The surface that this binder covered was mostly helical, with aromatic and aliphatic side chains lying beside a stretch that ran out to an acidic C-terminus. It belonged to a DUF4288 domain-containing protein from Gammaproteobacteria.

Target sequence: MNESDWKLYSALRPLAHERLCIRIMEEVERIVLDKSLVAYERIEASEERLKAGQQELYWAFGVFRHSRNEAPAHLLGLCTHELVSAEELAGFSAETQTWIKECLAHREIHGIEDLEAE

The binder was an 80-residue miniprotein with three helices, and it began as: MNKKLLKYFFINLDGKEDKLSTKELKKMRSDLKIIKKELEEFIEKNKDSGDETALNSADIQITMAEPLLNIIEKILKANQ

A model of the two together, with the target as the first chain:
């Protein structure tokens, strides 16, 4: 990763983290305010959403170190979780944008079923 | 880019390792170790070749494989 892309990724990382936290908290708020659920059901659903949110944070951030070596892989992960805007991605080098787009193009072909077939 | 590595990387990003059997996790671990070793051998053999594009691609692929191996080892240890 070149120096310009590294600086962009480093600035983007805390913003993307906050975006995911906000996404999770907005969904929990929706549950808390859902009057079609009785209060006890709202407690249980909020707890489940928060547990799921902690897993999302782990897979999007916790598995990656903040290092130049892992930055391309982490950026791909952030794009996969829709935590990077098109405008922000467009600020990266053409090489990085092309690599991200090529990797994402392969995602829809490969799933857990392919692993089981082997 | 190694296509099997990319497949395993997306399985990890989706958090689906928790749904895999011990046999499937051991297969992923074995495949990732082989891929990583082949990439390391490629870098060692070609480090003076001047082909920076191929060397950079191999480096990136190793950095994709390492977190996957760490996670798989954690899950396998926890399942003991």
């Amino acid at each position: 990763m070149n120096e310009s892309d590294w600086k962009l990724y480093s600035a983007l990382r805390p913003l993307a983290h906050e975006r995911l936290c906000i996404r999770i908290m907005e969904e929990v708020e929706r549950i808390v305010l859902d009057k079609s659920l009785v209060a006890y059901e709202r407690i249980e659903a909020s707890e489940e959403r928060l547990k799921a949110g902690q897993q999302e944070l782990y897979w999007a951030f916790g598995v990656f170190r903040h290092s130049r070596n892992e930055a391309p892989a982490h950026l791909l992960g952030l794009c996969t979780h829709e935590l990077v805007s098109a405008e922000e991605l467009a600020g990266f080098s053409a090489e990085t944008q092309t690599w991200i787009k090529e990797c994402l193009a392969h995602r829809e072909i490969h799933g857990i079923e392919d692993l089981e077939a082997e | 880019m190694n296509k099997k590595l990319l497949k395993y990387f997306f399985i990890n990003l989706d958090g689906k390792e928790d749904k895999l059997s011990t046999k499937e996790l051991k297969k992923m671990r074995s495949d990732l170790k082989i891929i990583k070793k082949e990439l390391e051998e490629f870098i060692e053999k070609n480090k003076d070749s001047g082909d920076e594009t191929a060397l950079n691609s191999a480096d990136i692929q190793i950095t994709m494989a390492e977190p996957l191996l760490n996670i798989i080892e954690k899950i396998l240890k926890a399942n003991q």

Binding was never measured; all structures and effects described here came from a structure prediction model.

In the starting design, the binder's first helix laid F9, F10 and L13 against a patch that included target F64, L76 and T80. The following loop and second helix ran alongside the target's C-terminal stretch, while the third helix reached target V63, N69 and W99. Each variant changed one or two binder residues and was compared with the working design, meaning the best one up to that point.

The first change was E24R, in the second helix, where the glutamate sat close to the like charge of target E116. Predicted affinity increased greatly. The arginine hydrogen-bonded to the backbone of target L115 and rested against E118, while binder S21 gained hydrogen bonds to target E116. Replacing a repelled charge with a complementary one probably outweighed the loss of binder K27's salt bridge to target E118. This variant became the working design.

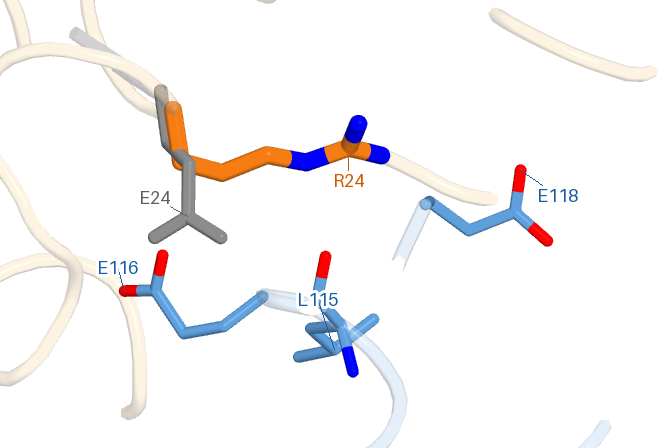
E24R, with the old side chain in gray, the new one in orange, and target L115, E116 and E118 in blue. Only one of the repeated predictions is pictured each time, with dashes for its possible hydrogen bonds; only those that persist from model to model count as bonds in the text.

P67I replaced a third-helix proline that only grazed target V63. The predicted effect was large and positive, and the change was kept. The isoleucine settled against target F64 and E70. It likely supplied more hydrophobic surface, and it may also have steadied the helix, since proline lacks the amide hydrogen used in helical hydrogen bonding.

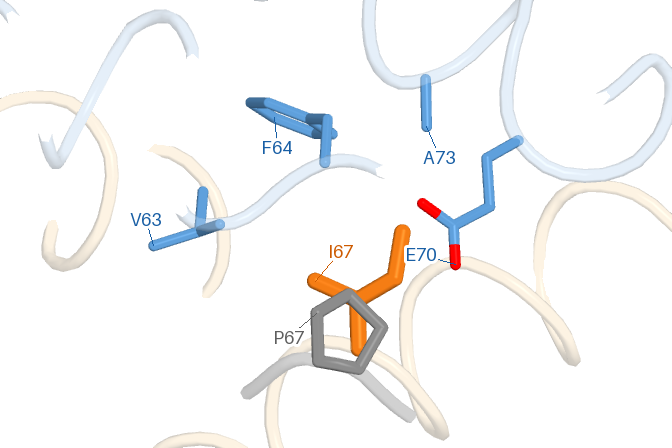
P67I beside target V63, F64, E70 and A73.

In the first helix, L13Y altered a leucine that touched target F64, G77, T80 and H81 and made a backbone hydrogen bond to H81. This was expected to hurt badly. Tyrosine held on to target H81 and reached W59 but gave up the other partners, suggesting that its ring could not fit where leucine had sat.

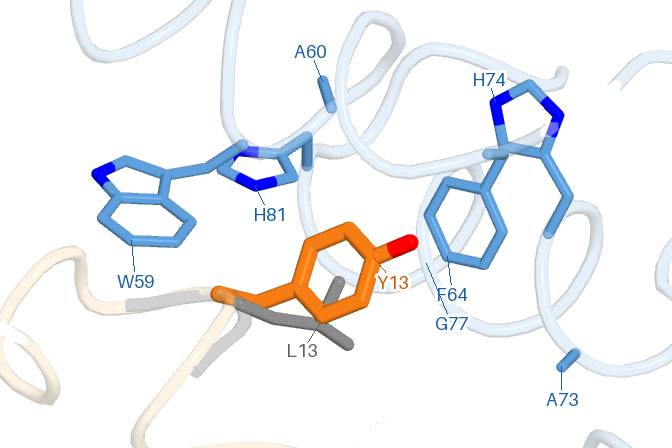
L13Y among target residues including W59, F64, G77 and H81.

Another variant paired L13Y with K16E, changing that same leucine along with a loop lysine that leaned on target I112 and hydrogen-bonded to the H110 backbone. Predicted affinity decreased sharply. The tyrosine now scarcely reached target W59, and the glutamate found no lasting partner. Because L13Y alone carried a large predicted cost, the share owed to K16E was unclear.

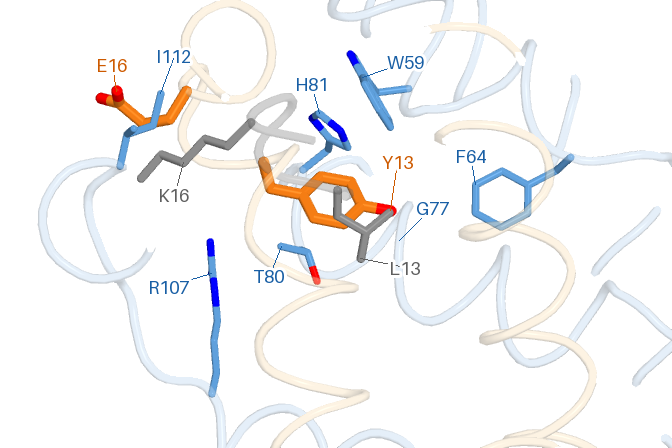
L13Y and K16E, with target residues including W59, F64, H81 and I112.

R24D put aspartate in place of the arginine that lay against target E118 and bonded to the backbones of L115 and E118. The predicted effect was strongly negative. Aspartate made no stable contact, and binder S21 lost its hydrogen bonds to target E116. A negative charge again seemed ill suited to this acidic stretch.

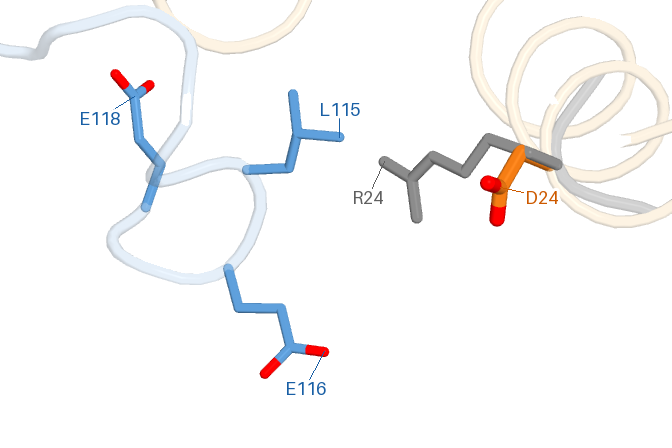
R24D near target L115, E116 and E118.

K16L and T63N were made together. The lysine had contacted target H110 and I112, and the third-helix threonine had touched target N69 and E70, with a hydrogen bond to N69. Predicted affinity was essentially unchanged, so the working design stood. Leucine still met target I112 and asparagine bonded to the backbone of target N69, so each may have preserved enough of its predecessor's role.

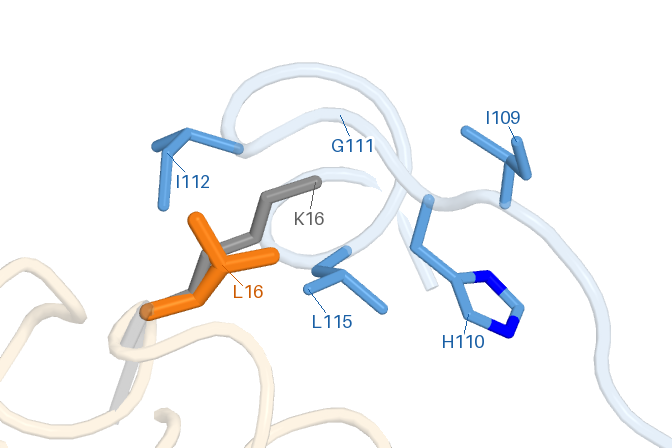
K16L alongside target I109, H110, G111, I112 and L115.

N12I exchanged a first-helix asparagine that rested on target W59. The change was expected to hurt. Isoleucine touched the same tryptophan, but binder L13 lost target G77 and T80, and binder K7 lost a salt bridge to target E118. A side chain branching so near the backbone may have nudged the helix out of position.

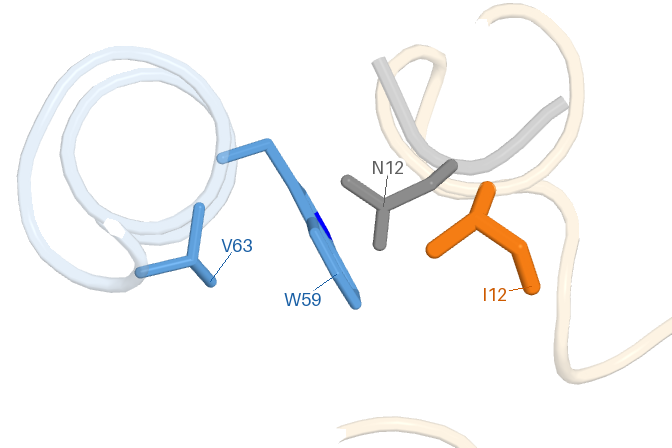
N12I next to target W59 and V63.

One position earlier, I11M replaced an isoleucine in contact with target L115. Predicted affinity decreased. Methionine met the same leucine and no other contacts shifted, so they offered no explanation.

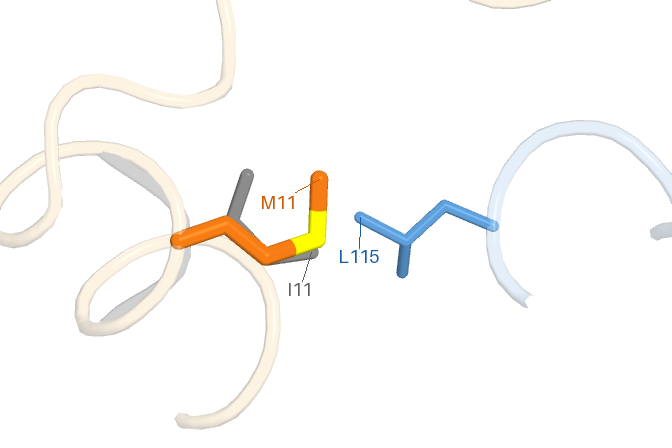
I11M with target L115.

The binder's loop leucine L20, which nestled against target I112 and L115, became threonine in L20T. A large negative effect was predicted. Threonine held neither partner, and binder K16 and S21 lost backbone hydrogen bonds with the target, although binder R24 gained a salt bridge to target E116. The small, polar side chain probably left the loop without its hydrophobic anchor.

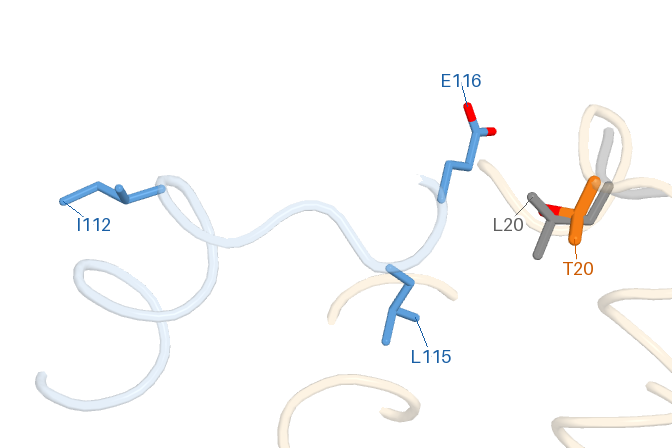
L20T beside target I112, L115 and E116.

F10S removed a first-helix ring surrounded by target L76, T80, C103, L104 and R107. The predicted effect was negative. Of those partners, serine retained only R107, presumably because it was too short and polar to fill a largely nonpolar pocket.

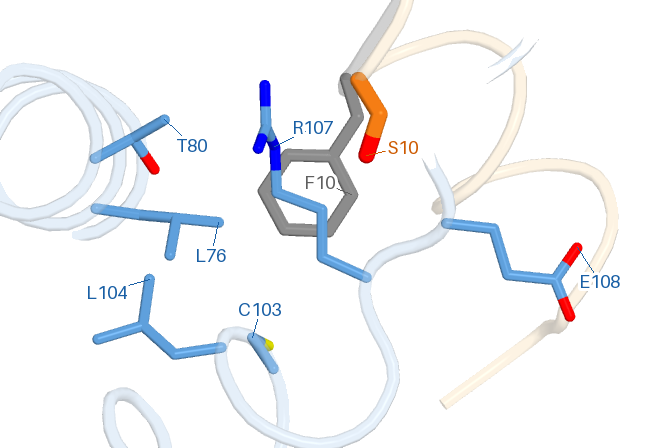
F10S among target residues including L76, T80, C103, L104 and R107.

With L20V, valine took the place of the loop leucine that spanned target I112 and L115. Predicted affinity decreased. Valine reached target L115 but not I112. The penalty was milder than with the similarly sized threonine, which suggested that nonpolar character and reach both mattered here.

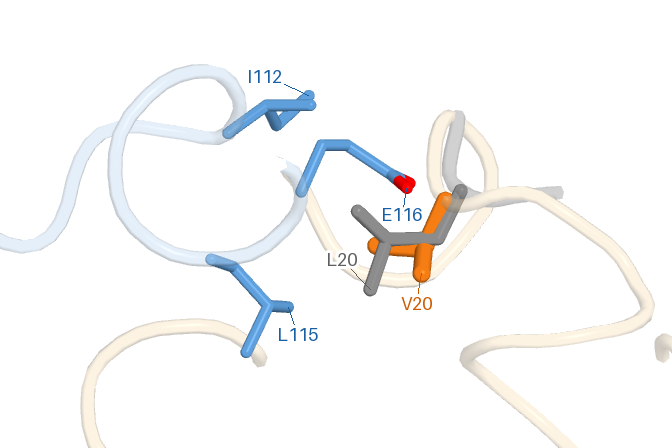
L20V near target I112, L115 and E116.

T53Y enlarged a third-helix threonine that just brushed target E95. The predicted effect was about neutral, and the change was not kept. Tyrosine lay against target E95, T98 and W99 and hydrogen-bonded to E102. Why these additions brought no advantage was not evident; a richer set of contacts need not mean a better design.

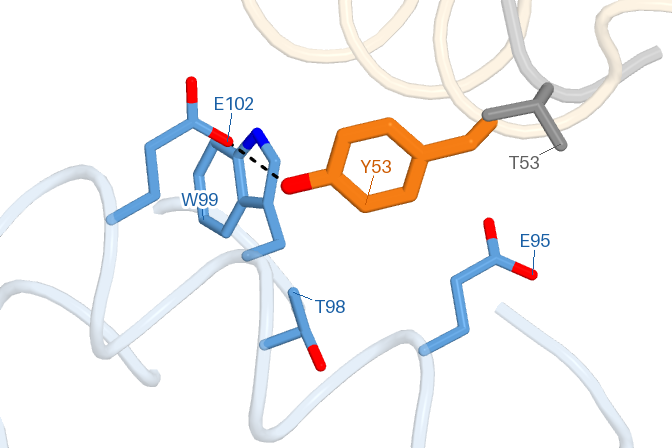
T53Y with target E95, T98, W99 and E102.

In N12R, the asparagine lying on target W59 became arginine. This was expected to hurt considerably. Arginine only skimmed target W59 and V63, while binder L13 lost its packing against target H81 and binder I71 parted from target W59. A bulky, charged group was probably hard to accommodate beside this hydrophobic patch.

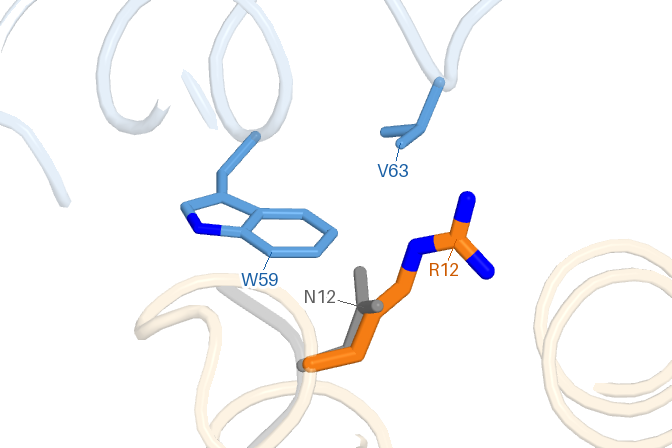
N12R beside target W59 and V63.

L6K and F9L both fell in the first helix, where the leucine had touched target C103 and the phenylalanine had covered target F64, A73 and L76. Together they decreased predicted affinity steeply. Lysine stayed against target C103 and bonded to the backbones of E102 and C103, whereas the new leucine made only glancing contact with target L76. Loss of the aromatic ring was a plausible cause, though neither change was tested alone.

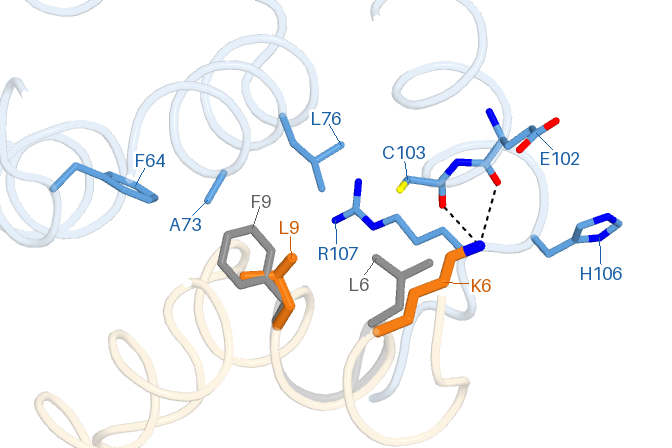
L6K and F9L, with target residues including F64, A73, L76, E102 and C103.

S21R came with T63L. The loop serine had hydrogen-bonded to target E116, and the threonine had bonded to target N69 and touched E70. For this pair, the predicted effect was markedly negative. Arginine formed hydrogen bonds and a salt bridge with target E116; leucine stayed against target N69 but lost the hydrogen bond and the E70 contact. Those losses, or binder L13's lost packing against target H81, may have mattered, but the contacts did not clearly account for so large a drop.

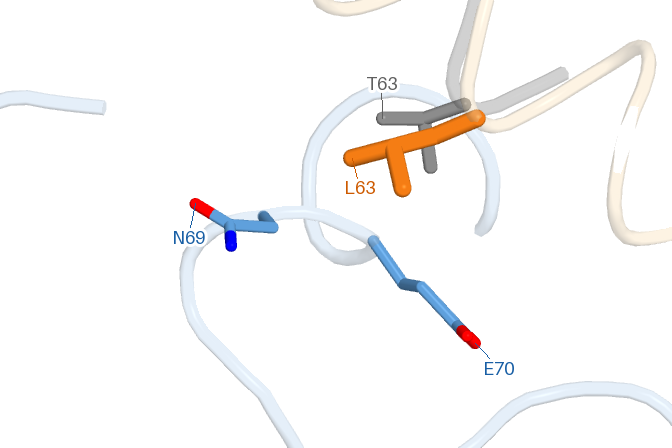
T63L next to target N69 and E70.

R24N substituted a neutral amide for the arginine bonded to the target backbone at L115 and E118. A large decrease in predicted affinity followed. Asparagine touched target L115 without making those bonds, and the binder's loop lost contacts at K16, D18 and S21. Avoiding negative charge was apparently not enough to match arginine, whose length and positive charge probably both contributed.

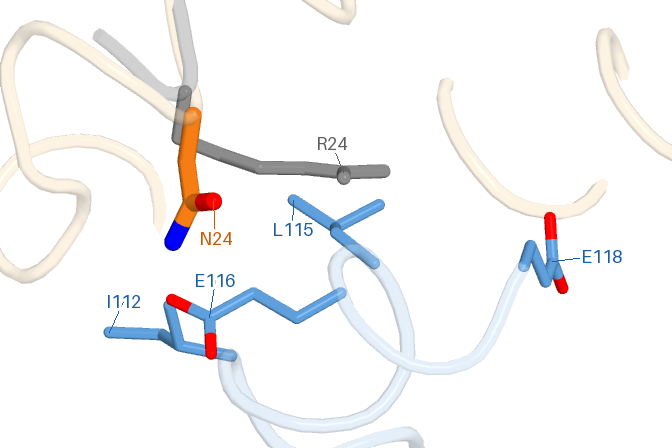
R24N alongside target I112, L115, E116 and E118.

L13R and I60A changed the leucine seated among target F64, G77, T80 and H81 and a third-helix isoleucine touching target P72 and W99. The combination was expected to hurt. Arginine kept only target T80, and alanine only target W99. Both sites gave up nonpolar packing, so either could have been responsible.

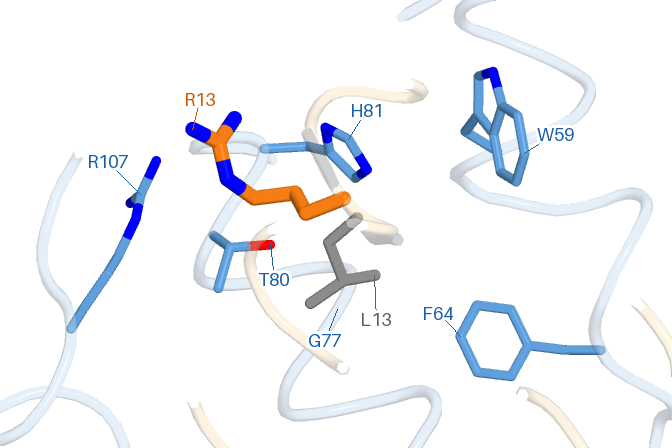
L13R among target residues including F64, G77, T80 and H81.

N12M and E17L both lay by target W59, which the asparagine rested on and the loop glutamate hardly reached. Predicted affinity increased, and both changes entered the working design. Methionine contacted target W59 and V63, and leucine also settled on the tryptophan. Unbranched and uncharged, methionine may have fitted where isoleucine and arginine had not, but the gain could only be credited to the pair.

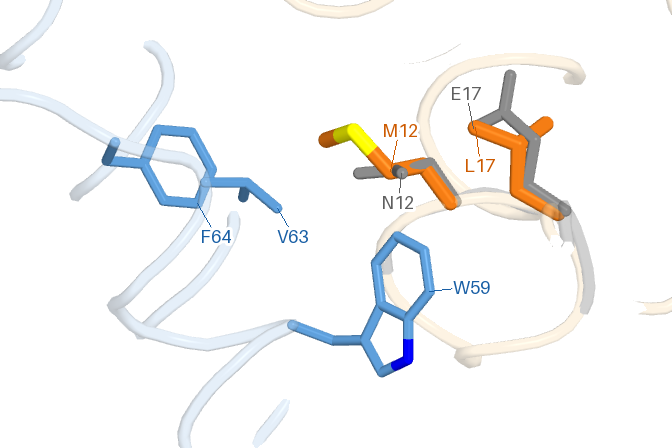
N12M and E17L with target W59, V63 and F64.

That variant was the best overall, carrying E24R, P67I, N12M and E17L. Its predicted affinity was far above that of the starting design, and its interface was modelled with confidence.

Final sequence: MNKKLLKYFFIMLDGKLDKLSTKRLKKMRSDLKIIKKELEEFIEKNKDSGDETALNSADIQITMAEILLNIIEKILKANQ

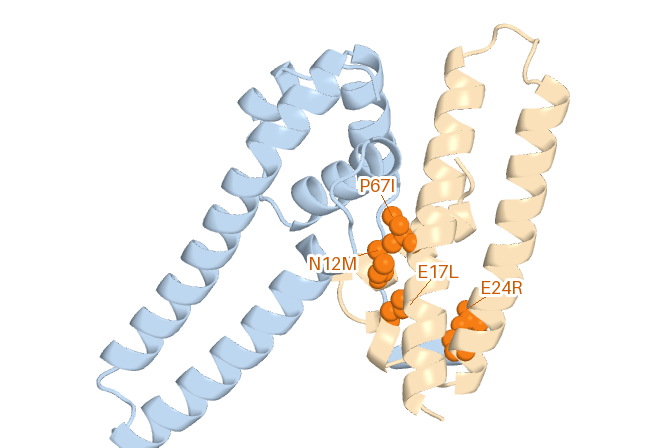
The whole final complex, with the target in pale blue, the binder in pale orange and the side chains that differ from the start as orange spheres.

Taken together, the predictions favored a binder with a hydrophobic face on its first helix: phenylalanines at 9 and 10 around target L76, isoleucine at 11 against target L115, and leucine at 13 among target F64, G77, T80 and H81. They favored extending that face with isoleucine at binder position 67, against target F64, and with the pairing of methionine at 12 and leucine at 17 over target W59. Along the target's C-terminal stretch, the preferred binder residues were leucine at 20, long enough to span target I112 and L115, and arginine at 24, able to reach the target backbone and complement the nearby acids.

The binder choices that the predictions disfavored were acidic or short side chains at 24, smaller ones at 10 or 20, tyrosine at 13, methionine at 11, and isoleucine or arginine at 12. Paired changes argued more tentatively against shrinking positions 9 and 60, placing a charge at 13, or giving up the small polar side chains at 21 and 63.